The target was a DinB family protein from Leptospira: MEKSFPMKDFFLRNHAYHLWATNLLFQSIDKLPKDDDKKDIGLFFKSIHGTLNHLLVVEKVWFSRVTGKVYVPNSLGEELEINQSKLREELLLNMEKWKDWIQSFDDTQWQNVFRYKTMRGFEAELLYCDVLHHNMNHRTHHRGQITAAITQLGGPSPEIDYVYYLQSLGKSYVESN

The starting design was a 74-residue minibinder: SRREREELREAVRRLLRTMSREEAKALRRAVREEIFELADSPDADSEAGKEAIDILLDMNAVIADHLGIDLDDV

The binder's second helix lay along a target loop running from Val70 to Leu76, where binder Arg28 and Arg32 hydrogen-bonded to the backbone. Its third helix and C-terminal tail met target Lys117, Met119 and Arg120, largely through salt bridges, and the tail also touched target Ser75 and Leu76. Every structure, gain and loss described here was computed, not measured.

The first design combined p.Arg32Val in helix 2 with p.Asp70Glu in the tail, and predicted binding was much weaker. Valine could not replace the arginine's hydrogen bond to the backbone of target Val72. That was a plausible cost, but no reliable bound structure emerged to check it.

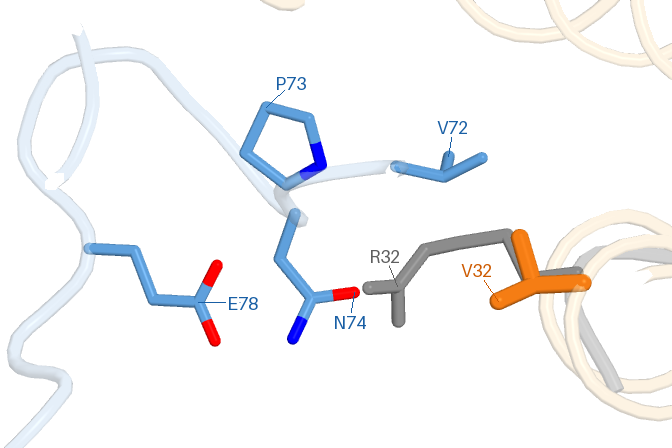
The p.Arg32Val swap near target Val72, Pro73 and Asn74, with the old side chain gray, the new one orange and target residues blue. Here and below, any dashes link polar atoms that lie close in one sampled model; some don't hold up in repeat predictions, and the text doesn't count them.

Two tail swaps, p.Asp70Ser and p.Asp73Glu, reduced predicted binding. Binder Asp70 had bonded backbone to backbone with target Leu76, while Asp73 only grazed target Leu76 and Met119. The new complex was too uncertain to reveal a cause.

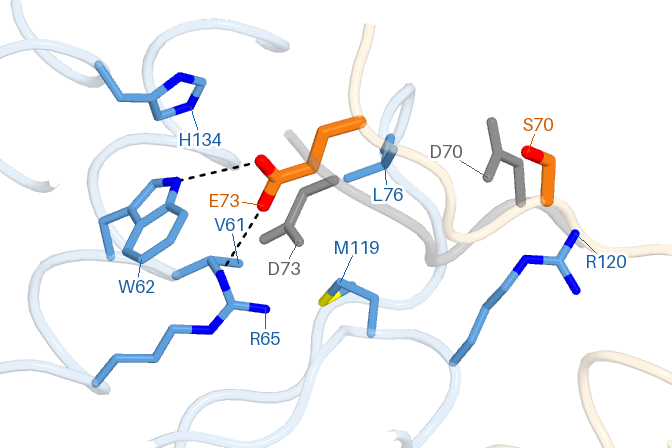
The p.Asp70Ser and p.Asp73Glu swaps with target Arg65, Leu76, Met119 and Arg120.

With p.Asp72Trp alone, predicted affinity was higher. This tail position gave up a salt bridge to target Arg120 and laid its new indole ring against target Phe44. Aromatic packing may have been worth more than the charge pair, although neighboring tail contacts shifted too. This design became the baseline.

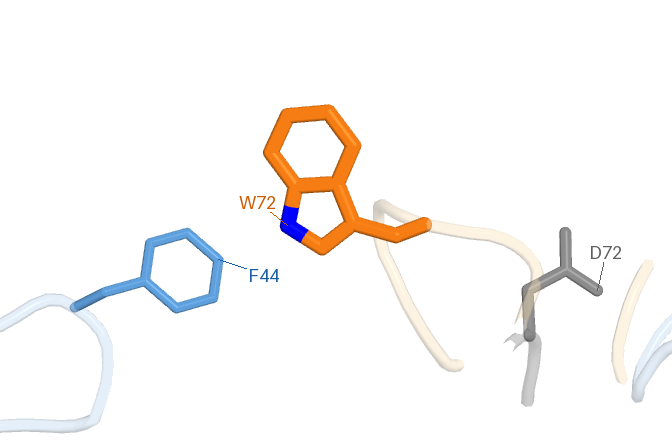
The p.Asp72Trp swap beside target Phe44, with the old binder laid onto the new pose.

Combining p.Ala39Gly, p.Asp58Arg and p.Asp70Pro gave a far poorer predicted binder. Glycine in helix 2 lost most of the packing against target Val70, and arginine in helix 3 traded a salt bridge to target Lys117 for contact with target Gly121. Proline, which has no backbone NH, kept none of the aspartate's hydrogen bonds to target Leu76 and Arg120. Any of these could have contributed.

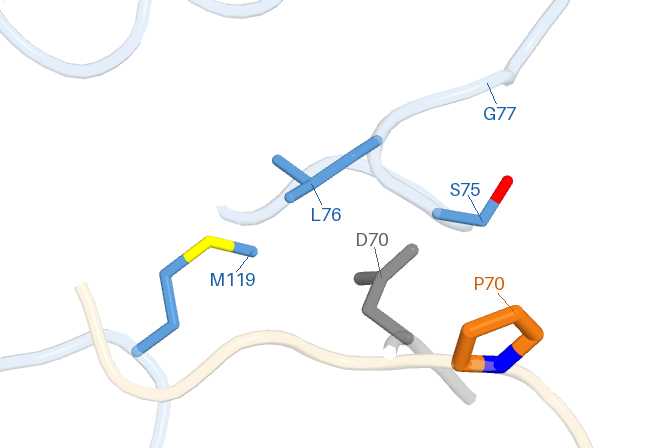
The p.Asp70Pro swap near target Ser75, Leu76 and Met119.

At the tip of the tail, p.Val74Leu came out behind in the prediction. The longer side chain reached target Val58, Val61 and Trp62, and the backbone bonds to target Arg65 and Met119 survived. However, binder Asp65 lost packing against target Arg120, and binder Asp70 lost its bond to target Leu76. Those losses may have outweighed the new hydrophobic contact.

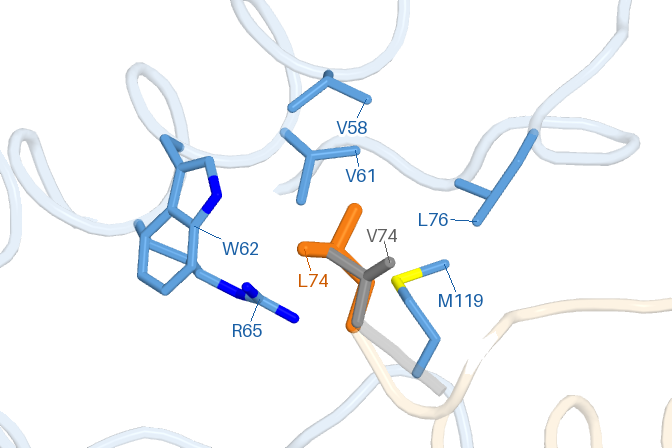
The p.Val74Leu swap among target Val58, Val61, Trp62 and Leu76.

Next came p.Leu57Ser in helix 3 and p.Ile69Val in the tail, and predicted affinity was much lower. Binder Leu57 had brushed target Val72, and Ile69 had rested against target Ser75. Both swaps removed nonpolar bulk, perhaps loosening the fold or the interface, but the design could not be placed reliably on the target.

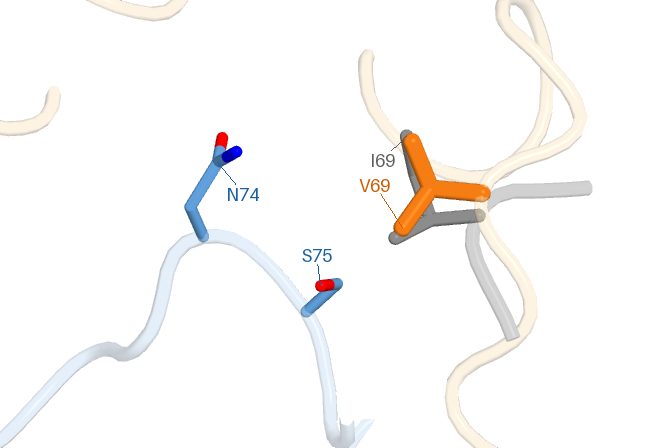
The p.Ile69Val swap beside target Asn74 and Ser75.

The aromatic pair p.Arg32Phe and p.Asn60Tyr greatly reduced predicted binding. Phenylalanine has no side-chain donor for the backbone of target Val72, and tyrosine added bulk at a helix 3 position that had only skimmed that residue. Without a dependable bound model, both explanations remained tentative.

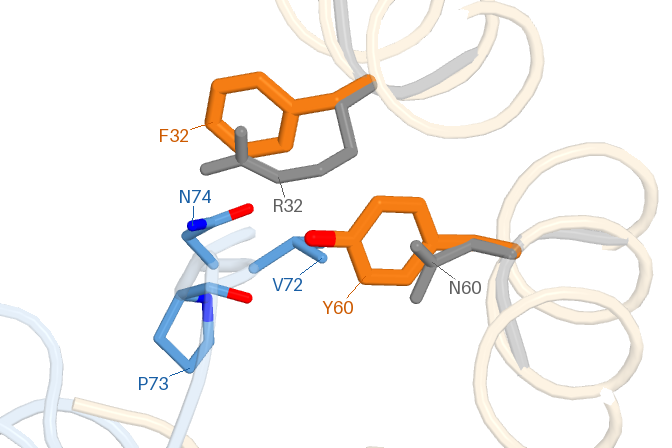
The p.Arg32Phe and p.Asn60Tyr swaps near target Val72, Pro73 and Asn74, with the variant laid onto the earlier design's pose.

A design carrying p.Arg9Phe and p.Arg28Leu fell far behind in the prediction. The helix 1 swap removed a positive charge near target Lys117, in principle easing repulsion. Leucine, though, could not reproduce binder Arg28's hydrogen bonds to target Pro73 and Asn74. That seemed the likelier cost, although the binder's placement was unresolved.

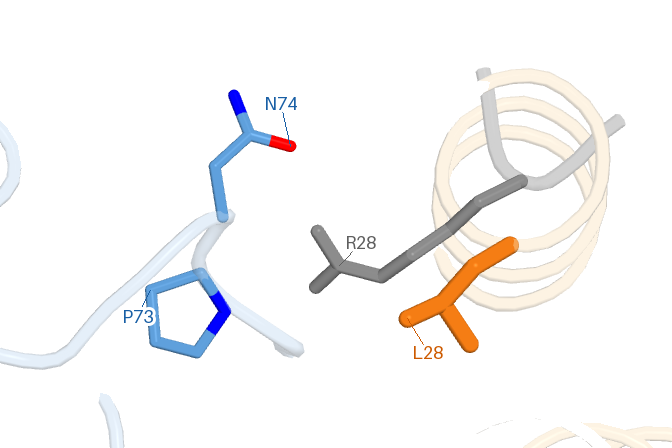
The p.Arg28Leu swap beside target Pro73 and Asn74.

With p.Asn60Ile and p.Asp70Leu, predicted binding was much weaker. Binder Asn60 had made little contact, whereas Asp70 had packed against target Ser75 and Leu76 and hydrogen-bonded to the latter's backbone. A nonpolar side chain may have suited that spot poorly, but there was no trustworthy complex to inspect.

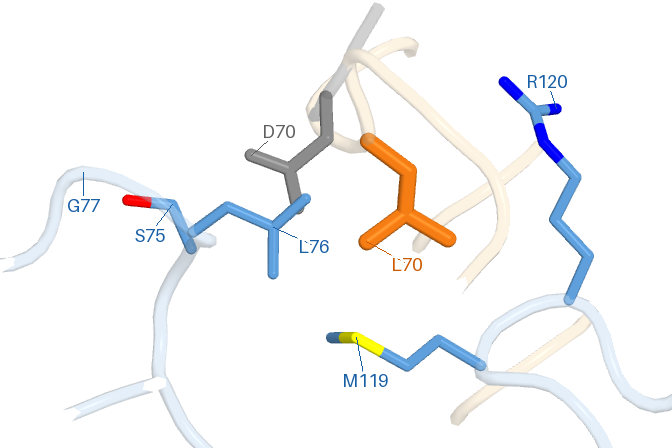
The p.Asp70Leu swap near target Ser75, Leu76 and Arg120.

Together, p.Ile53Thr, p.Asp58Leu and p.Val74Ile sharply lowered predicted affinity. In helix 3, the swaps trimmed a side chain near target Val70 and removed the charge that paired with target Lys117. In the tail, they enlarged the residue against target Leu76. The bound arrangement was uncertain, and the effects could not be separated.

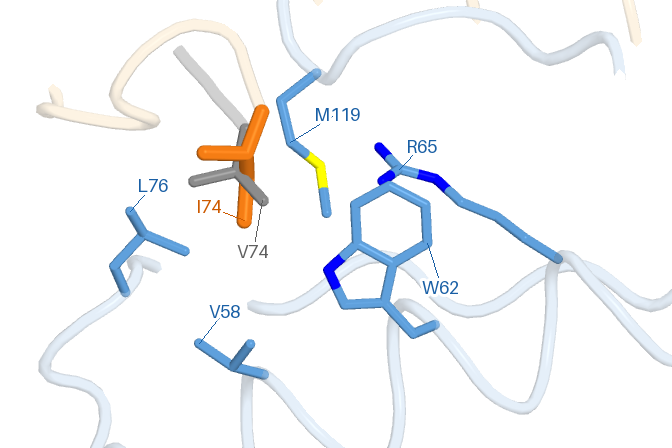
The p.Val74Ile swap among target Val58, Trp62, Leu76 and Met119.

Three tail swaps, p.Leu71Trp, p.Trp72Arg and p.Val74Leu, made a better predicted binder. Binder Trp71 spread across target Pro73, Ser75, Leu76, Met119 and Arg120, while binder Arg72 lay against target Phe44 and Leu76. The terminal leucine again reached target Val58, Val61 and Trp62, now also touching Leu76 and Met119. Since that leucine had been unfavorable alone, its value may have depended on its neighbors, or they may have offset its cost. All three swaps entered the baseline.

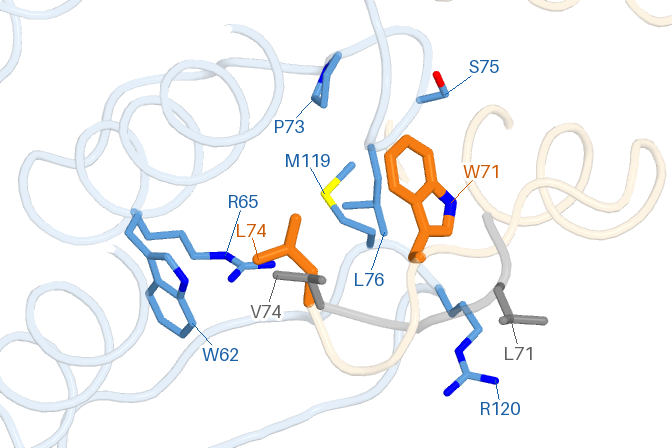
The p.Leu71Trp and p.Val74Leu swaps with target Trp62, Pro73, Leu76, Met119 and Arg120.

Pairing p.Arg28Asn with p.Asp70Val left predicted binding greatly reduced. The shorter asparagine scarcely reached target Asn74 and lost the arginine's hydrogen bonds. Valine found packing against target Met119 and Arg120, but binder Trp71 moved off target Pro73 and Ser75, suggesting that both helix 2 and the tail held this loop less well.

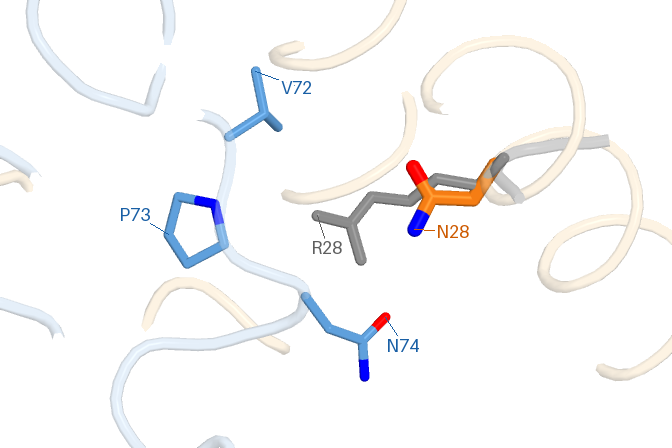
The p.Arg28Asn swap near target Val72, Pro73 and Asn74.

After p.Phe36His and p.Asp73Gly, predicted binding was stronger. Histidine in helix 2 kept a ring against target Val72 and added a hydrogen bond to its backbone. Glycine in the tail, like the aspartate before it, hardly met target Thr118. The new bond was the more visible explanation, though a more flexible, less acidic tail might also have helped. Both swaps were kept.

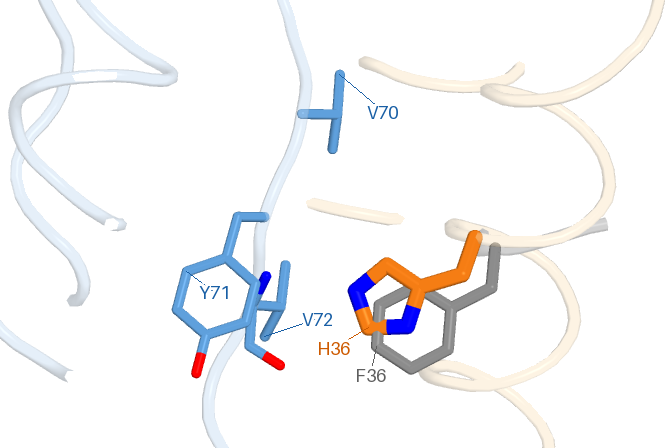
The p.Phe36His swap beside target Val70, Tyr71 and Val72.

The design with p.Arg28Leu and p.Leu74Val was a much poorer predicted binder. Binder Leu28 made no lasting contact with the target, and Val74 fell short of target Val61 and Trp62. Binder Arg32 and His36 also lost their bonds to target Val72, so the disturbance appeared to spread along helix 2.

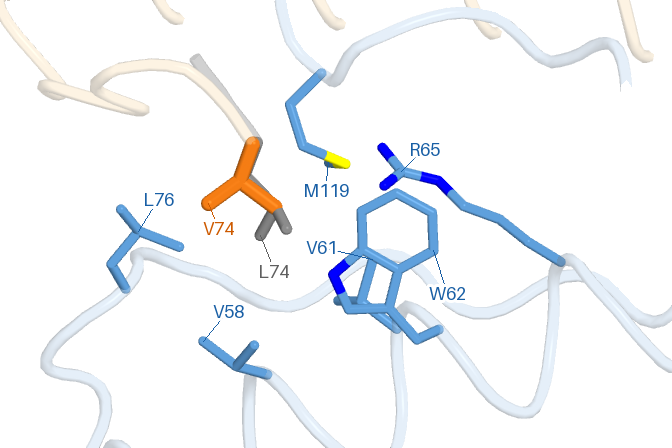
The p.Leu74Val swap among target Val61, Trp62, Leu76 and Met119.

For p.Arg32Tyr with p.Asp58Val, predicted affinity was lower. Tyrosine preserved the hydrogen bond to target Val72 and the packing against Val72 and Asn74, while valine gave up only a faint contact with target Lys117. Binder Ile35 slipped off target Val72, but otherwise the contacts did little to explain the decline.

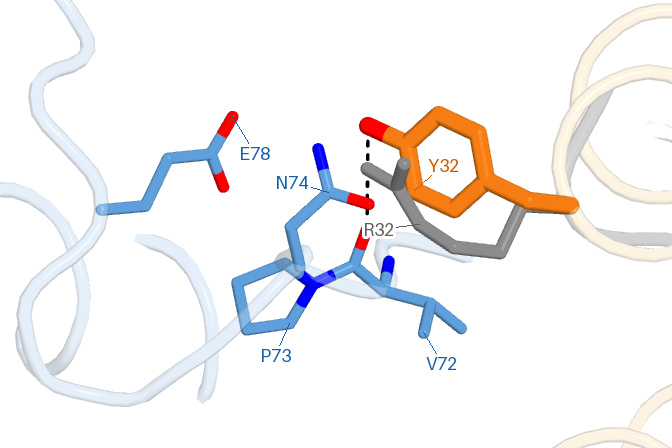
The p.Arg32Tyr swap near target Val72, Pro73 and Asn74.

In helix 2, p.Arg29Lys and p.Ala39Ser improved predicted binding. Neither residue at binder position 29 consistently touched the target. Serine retained the packing against target Val70 and added a hydrogen bond to its backbone, while binder Ile35 and His36 gained packing against target Val70 and Tyr71, respectively. The small hydroxyl was the likelier contributor, though it was not tested alone. Both swaps joined the baseline.

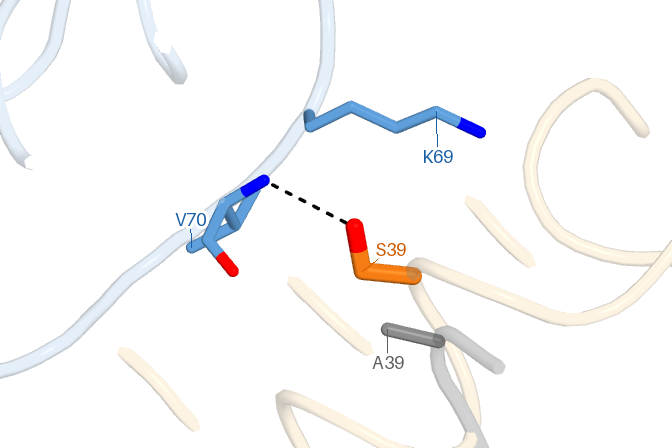
The p.Ala39Ser swap beside target Lys69 and Val70.

On the same helix, p.His36Val with p.Ser39Tyr came out behind in the prediction. Valine lost the histidine's contacts with target Tyr71 and Val72. Tyrosine lay against target Lys69 and Val70 but lacked serine's bond to the backbone, suggesting that extra bulk could not replace well-placed donors.

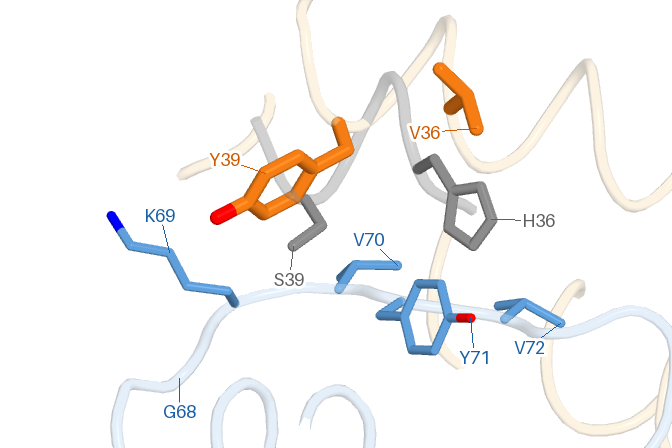
The p.His36Val and p.Ser39Tyr swaps along target Lys69, Val70, Tyr71 and Val72.

The best design overall carried p.Arg29Lys, p.Phe36His, p.Ala39Ser, p.Leu71Trp, p.Asp72Arg, p.Asp73Gly and p.Val74Leu relative to the start. Its predicted binding was far stronger than the starting design's, and its interface was modelled with confidence.

Its sequence was: SRREREELREAVRRLLRTMSREEAKALRKAVREEIHELSDSPDADSEAGKEAIDILLDMNAVIADHLGIDWRGL

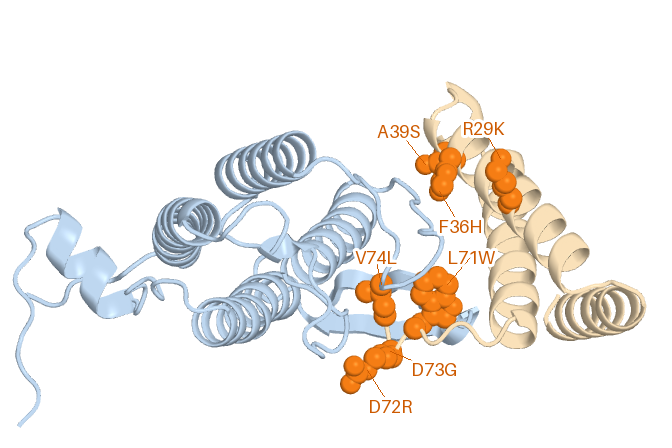
The whole final complex, with the target pale blue, the binder pale orange and side chains that differ from the start as orange spheres.

Against this target, the predictions favored a helix that offered hydrogen bonds to the target backbone from Val70 to Asn74. That meant long arginines at binder positions 28 and 32, a polar ring at 36 and a small hydroxyl at 39, with nonpolar Ile35, Ile53 and Leu57 gathered around target Val70. In the binder's tail, they favored a combination: a broad aromatic at 71 between the target loop and Met119, a large side chain at 72 against target Phe44, and leucine at 74 reaching target Val61 and Trp62. Binder aspartates at 54, 58 and 70 complemented target Lys117 and Arg120.

Designs that replaced binder Arg28, Arg32, Asp58 or Asp70 always had weaker predicted binding, although each carried other swaps as well. The predictions also disfavored trading the donors at 36 and 39 for packing alone, and lengthening residue 74 without the accompanying changes at 71 and 72.